Substitutions in a minibinder against primosomal replication protein N

The target is primosomal replication protein N from Idiomarinaceae.

Target sequence: MFTSISDSLAKTEAVFERLRERAEQRPPELRREWFDQALFKTRSNQVSAYLDEAEANARRLAELPPDSPVFSLMNDIVQEQLTALVQALYRG

Starting minibinder: QLEGLSPRERELYEEIMRRYGEFLRRYKKRPPRPPRSRFDEFADYVEKNRDNTEVFWDAVEDYIDN

The two are predicted to dock like this:
């Protein structure tokens, strides 16, 4: 559990900075099967647009109390989105 | 349905369900799978610790750093 909203946001920002750096160095060929349309509302040929959606959700998650019933729903979405993006960017 | 939500929490709940409800209704914890790759180990670890966001973010950072 993070000790503050500021700590959670800092960690979120650091992770997305690394993911965006990776995307610029090795832009993946987007494949439709990598990005479930029920999981992402974005439709784009650029992975950066998918990173934008995930980061927006992650920032909202960082602002929620961990004991809120809504937290677990948003957390599930964010974790699945990040897992898909990590797989797409690192394929390994 | 969740009970006892504040008005702000209810608005967010409704937005989440509008945007991602199909995913949330269809997808459950995946069946256990044997790890076949470093990514599979990462995904399995994250799933086992899903309720701990700090563990999740640390795991992502560790994975992308090697």
């Amino acid at each position: 559990m993070f000790t503050s909203i500021s700590d959670s946001l800092a960690k979120t920002e650091a992770v997305f900075e690394r993911l965006r750096e990776r995307a610029e160095q090795r832009p993946p060929e987007l494949r439709r099967e990598w990005f479930d349309q029920a999981l992402f509302k974005t439709r784009s040929n650029q992975v950066s647009a998918y990173l934008d959606e995930a980061e927006a959700n992650a920032r909202r998650l960082a602002e929620l109390p961990p004991d809120s019933p809504v937290f677990s729903l948003m957390n599930d979405i964010v974790q699945e989105q990040l897992t898909a993006l990590v797989q797409a960017l690192y394929r390994g | 349905q969740l009970e006892g939500l504040s008005p702000r929490e209810r608005e967010l709940y409704e937005e989440i369900m509008r945007r991602y409800g199909e995913f949330l209704r269809r997808y459950k914890k995946r069946p256990p799978r044997p790890p076949r790759s470093r990514f599979d180990e990462f995904a399995d670890y994250v799933e086992k610790n899903r309720d701990n966001t700090e563990v999740f973010w640390d795991a992502v950072e560790d994975y992308i750093d090697n």

All structures and effects described here come from computation, not from experiment.

The first mutant is S37D, in a binder loop where the serine makes no lasting contact with the target. S37D probably improves binding greatly, and it becomes the working design. The aspartate forms a salt bridge with target R91, as does binder D40, so the likely gain is an acidic pair meeting a basic side chain. Binder R30 also pairs with target E80.

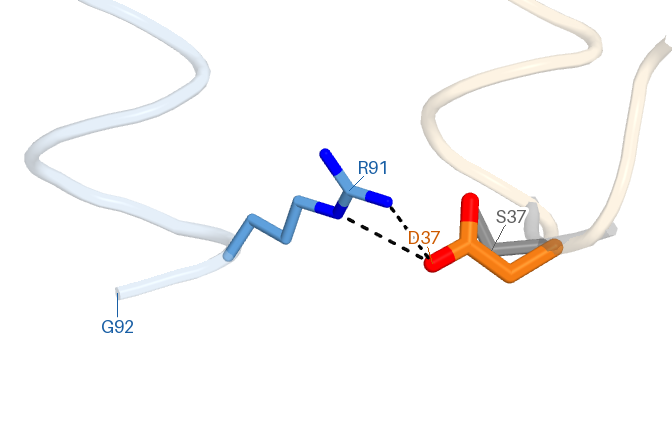
S37D beside target R91 and G92, with the old side chain gray, the new one orange and target residues blue. These views use one predicted model apiece and draw its polar contacts as dashes; a bond that most other predictions lack is treated as absent in the text.

W57L replaces a helix 3 tryptophan nestled among target F2, K11, T12, V15, F16, A58 and L82. This variant is predicted to bind far less tightly than the working design. Leucine reaches only target K11 and T12, and is presumably too small to fill this largely hydrophobic pocket.

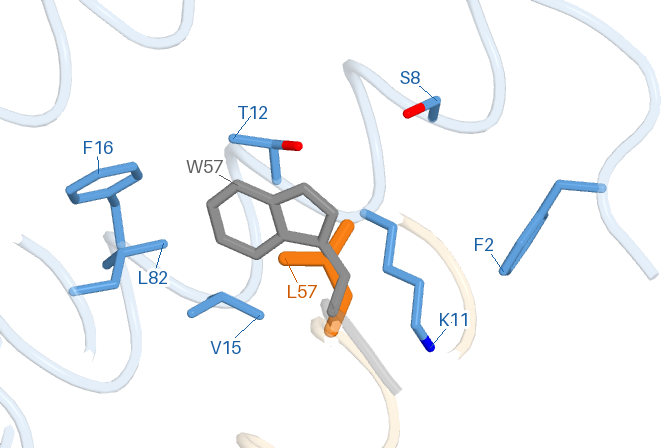
W57L among target F2, K11, T12, V15, F16 and L82.

R19P/I64L/D65Q alters two helices. In helix 1, R19 contacts target K41 and E53; in helix 3, I64 rests against target R18 and Y90, while D65 forms a salt bridge with that arginine. With these substitutions, affinity is expected to fall sharply. The leucine adds target V15 and L19, but the bridges to target E53 and R18 disappear, and proline may strain the helix. Their separate costs are unresolved.

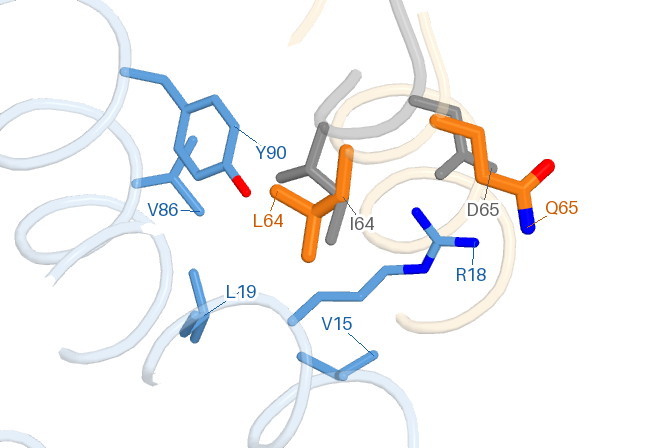
I64L/D65Q near target V15, R18, L19 and Y90.

I16L/E22K/T53P changes two helix 1 residues and one in helix 3, which touch target M74, A38 and F71 respectively. The combination probably makes little difference to binding and is not kept. Each new residue retains the same partner, which may explain the tolerance.

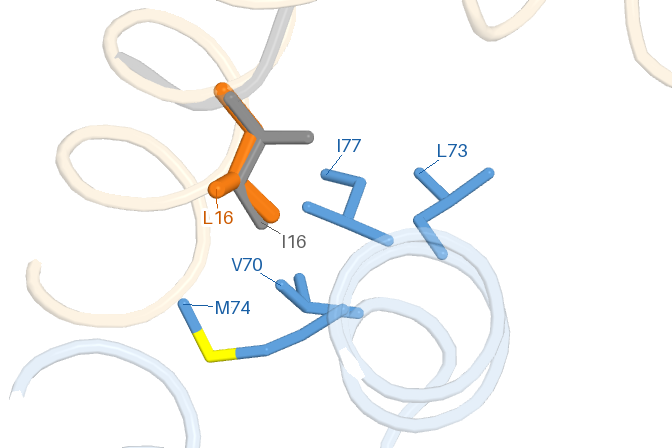
I16L beside target V70, L73, M74 and I77.

E22F puts an aromatic ring in place of the helix 1 glutamate lying against target A38. The modelled variant binds about as tightly as the working design, which stays unchanged. The ring only grazes that alanine, suggesting there is no pocket here to reward bulk.

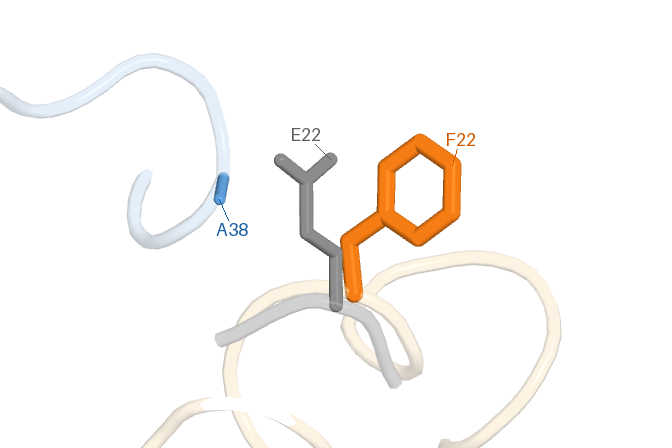
E22F next to target A38.

R19F/W57L/E61Q replaces the arginine by target K41 and E53, the pocket tryptophan, and a helix 3 glutamate paired with target K11. Should the binder carry all three, its predicted affinity falls. The salt bridges at both charged positions go, and L57 touches only target K11. The vacated pocket is the likeliest cause, though the contacts do not clearly explain why the loss is milder than with W57L alone.

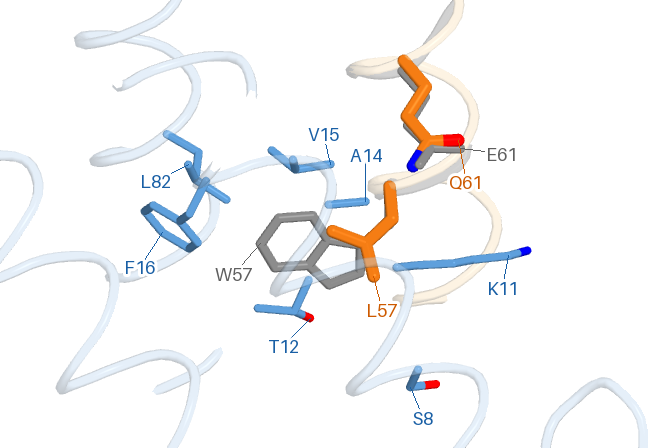
W57L/E61Q with target K11, T12, A14, V15 and F16.

In F23T/L24T/D65Q, the original F23 lies across target A38, L39, I77 and E80, its helix 1 neighbour L24 meets target I77, and D65 pairs with target R18. This set probably impairs binding severely. T23 keeps target L39 and hydrogen bonds to the target backbone at A38, but T24 makes only glancing contact and Q65 nothing steady. Lost hydrophobic cover and lost charge pairing could both contribute.

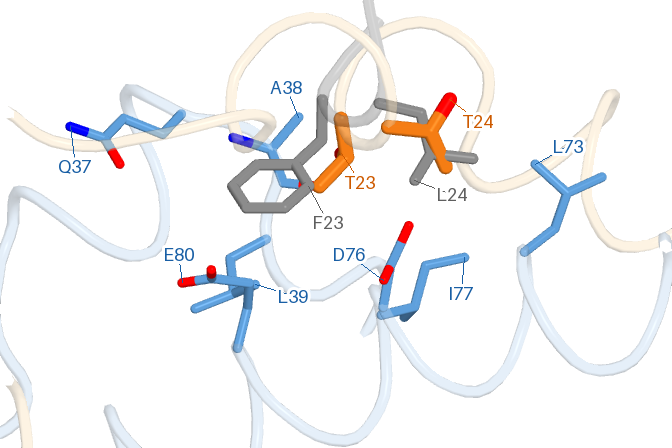
F23T/L24T facing target A38, L39, L73, I77 and E80.

L2P/Y27I/R36K changes two loop residues without steady target partners, plus a helix 1 tyrosine hydrogen bonded to target D76. The variant is predicted to bind more tightly and becomes the working design, with S37D retained. P2 settles against target P69, I27 merely brushes target D76, and K36 stays free. The proline contact may help, but no substitution can be credited individually.

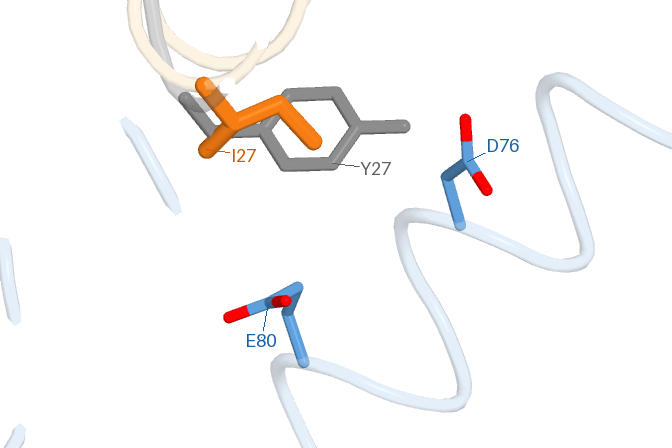
Y27I beside target D76 and E80.

R30A/F39V/V46F replaces a loop arginine paired with target E80 and two helix 2 residues: F39, spread over target T83, V86, Q87 and R91, and V46, which skims target Q79 and T83. With this trio, computed affinity drops steeply. A30 loses the salt bridge, V39 meets only target Q87 and Y90, and F46 reaches target T83. The new ring apparently cannot make up for the losses.

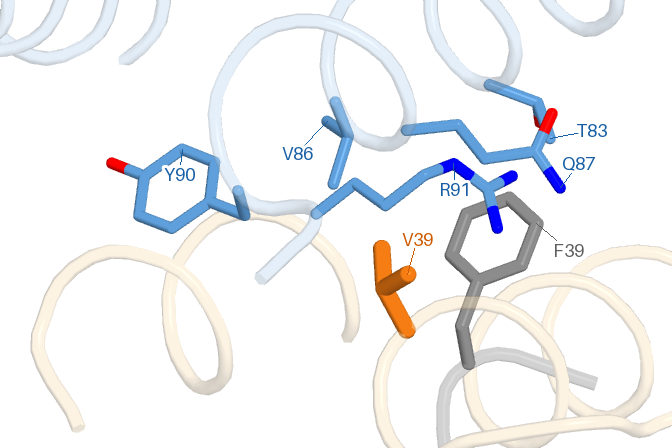
F39V against target T83, V86, Q87, Y90 and R91.

R19F now appears alone, in a working design whose arginine simply leans on target K41. It probably leaves binding much the same and is not carried forward. Phenylalanine keeps that contact while binder E15 pairs with the same lysine, so the positive charge at position 19 seems dispensable.

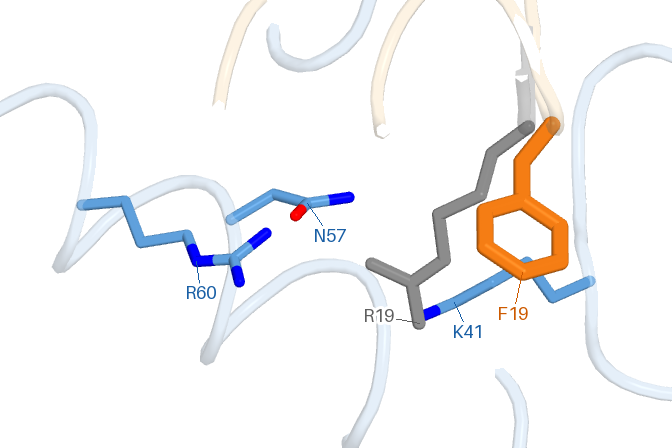
R19F near target K41, N57 and R60.

R26M removes a helix 1 arginine that forms a salt bridge with target D36. This variant is modelled as binding about as tightly as the working design, and is not adopted. Methionine hardly reaches target D36 and A38, which suggests the bridge contributes little net stability.

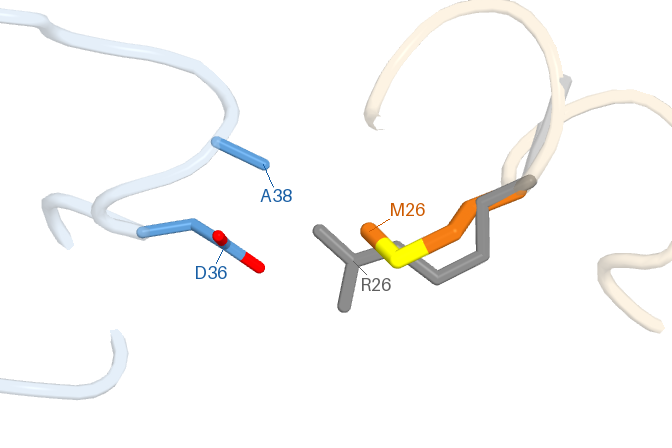
R26M beside target D36 and A38.

F39G strips away the helix 2 ring covering target T83, V86, Q87 and R91. Should the binder carry glycine here, its affinity is expected to fall a long way. The residue offers only a backbone hydrogen bond to target Q87, although binder F42 picks up target T83 and V86. Together with the valine mutant, this argues for a large hydrophobic side chain; glycine may also loosen the helix.

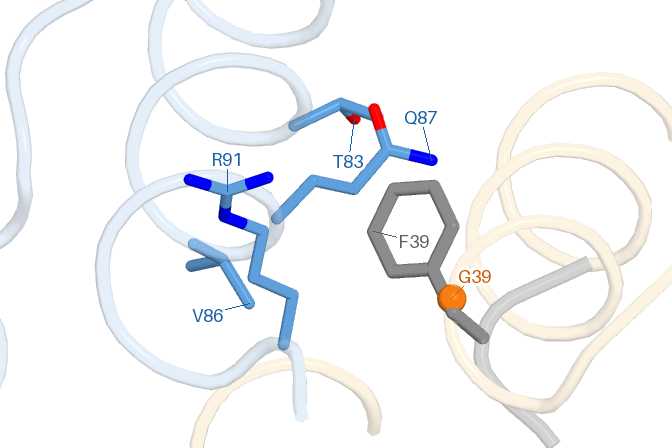
F39G with target T83, V86, Q87 and R91.

D65Y exchanges the aspartate near the binder's C terminus that pairs with target R18. It probably weakens binding greatly. Tyrosine lies against the arginine but cannot supply a countercharge. Both mutants containing D65Q also fared very poorly, consistent with a need for negative charge here.

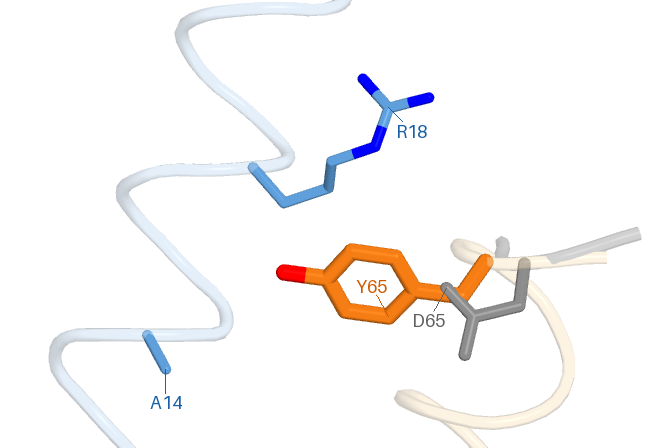
D65Y next to target A14 and R18.

F23M substitutes a flexible chain for the helix 1 ring touching target A38, L39, I77 and E80. The variant is predicted to bind less tightly than the working design. Methionine keeps all those partners except the glutamate, so the breadth and rigidity of the ring seem to matter beyond hydrophobicity alone.

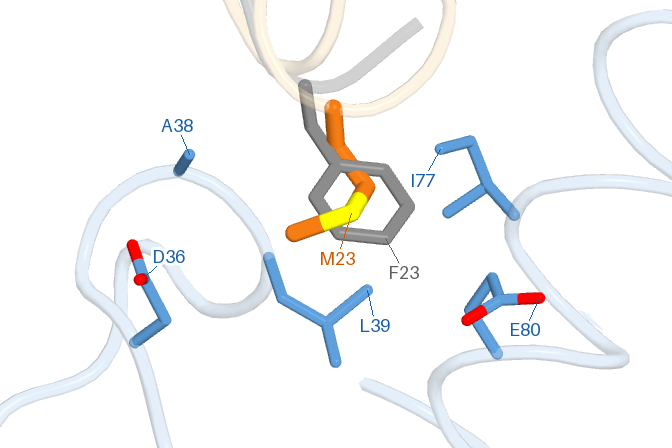
F23M among target A38, L39, I77 and E80.

R19T/E22G/F23A shortens that same phenylalanine and the helix 1 residues resting on target K41 and A38. With these changes, modelled affinity declines. T19 keeps its lysine contact and G22 scarcely meets the target, while A23 holds target L39 and makes a backbone hydrogen bond with target Q37. Losing the ring is a plausible cause, in line with the other position 23 mutants.

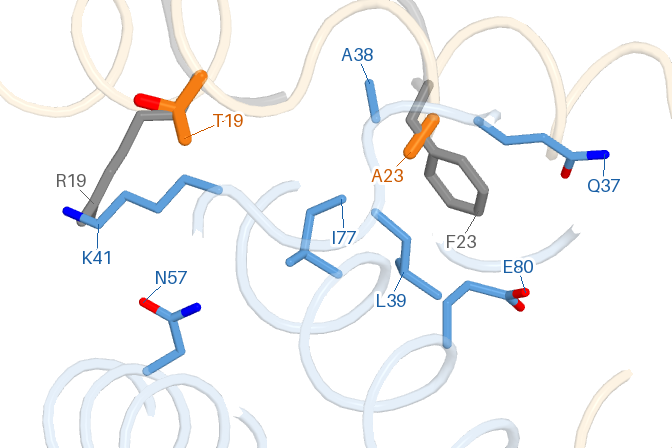
R19T/F23A near target Q37, A38, L39, K41 and I77.

F56R places a charge where a helix 3 phenylalanine sits against target Q79 and L82. It probably impairs binding. Arginine hydrogen bonds to target N75 instead, and binder R50 loses its hold on target Q79. The polar contact appears to be a poor exchange for nonpolar packing.

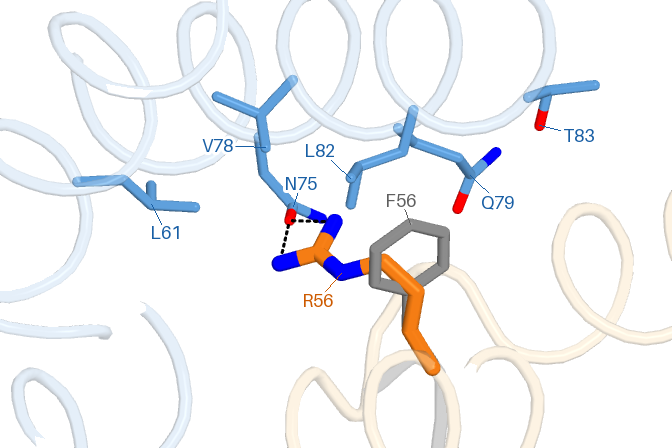
F56R among target N75, V78, Q79 and L82.

D58N neutralizes a helix 3 aspartate paired with target K11. The variant is computed to bind about as tightly as the working design, and is not kept. Asparagine still hydrogen bonds to the lysine, and binder E61 still provides a countercharge, which likely cushions the change.

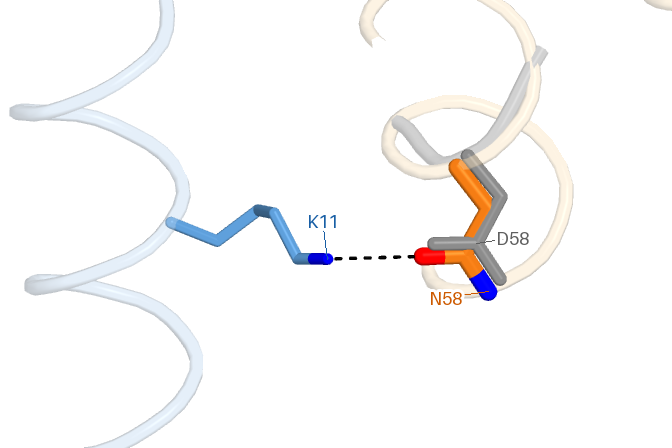
D58N beside target K11.

The best design overall carries L2P/Y27I/R36K/S37D. Its interface is modelled with confidence, and it is predicted to bind far better than the starting minibinder.

Final sequence: QPEGLSPRERELYEEIMRRYGEFLRRIKKRPPRPPKDRFDEFADYVEKNRDNTEVFWDAVEDYIDN

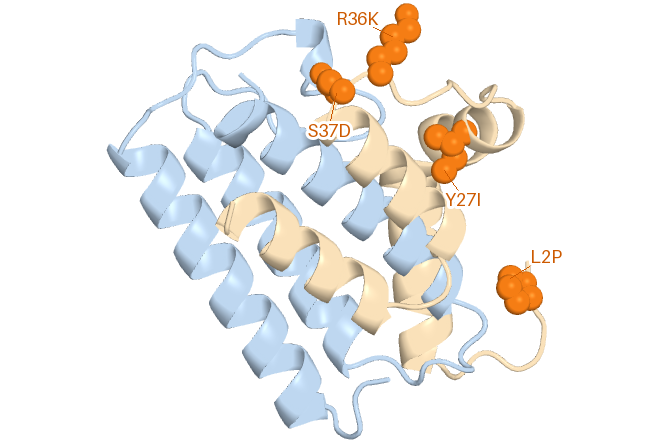
The final complex, with the target pale blue, the binder pale orange and side chains that differ from the start as orange spheres.

The predictions favor a binder with large aromatic side chains on all three helices: F23 over target L39 and I77, F39 over target T83, V86 and Q87, F56 against target Q79 and L82, and W57 in the pocket lined by target F2, V15 and F16. They also favor acidic residues at binder positions 37 and 65, facing target R91 and R18, and they support L2P/Y27I/R36K as a set. Charge appears less important at binder positions 19, 22, 26 and 58, each of which tolerates a neutral replacement. The changes to avoid are shrinking the aromatic anchors, trading them for flexible or charged side chains, and removing the acids that face those two target arginines.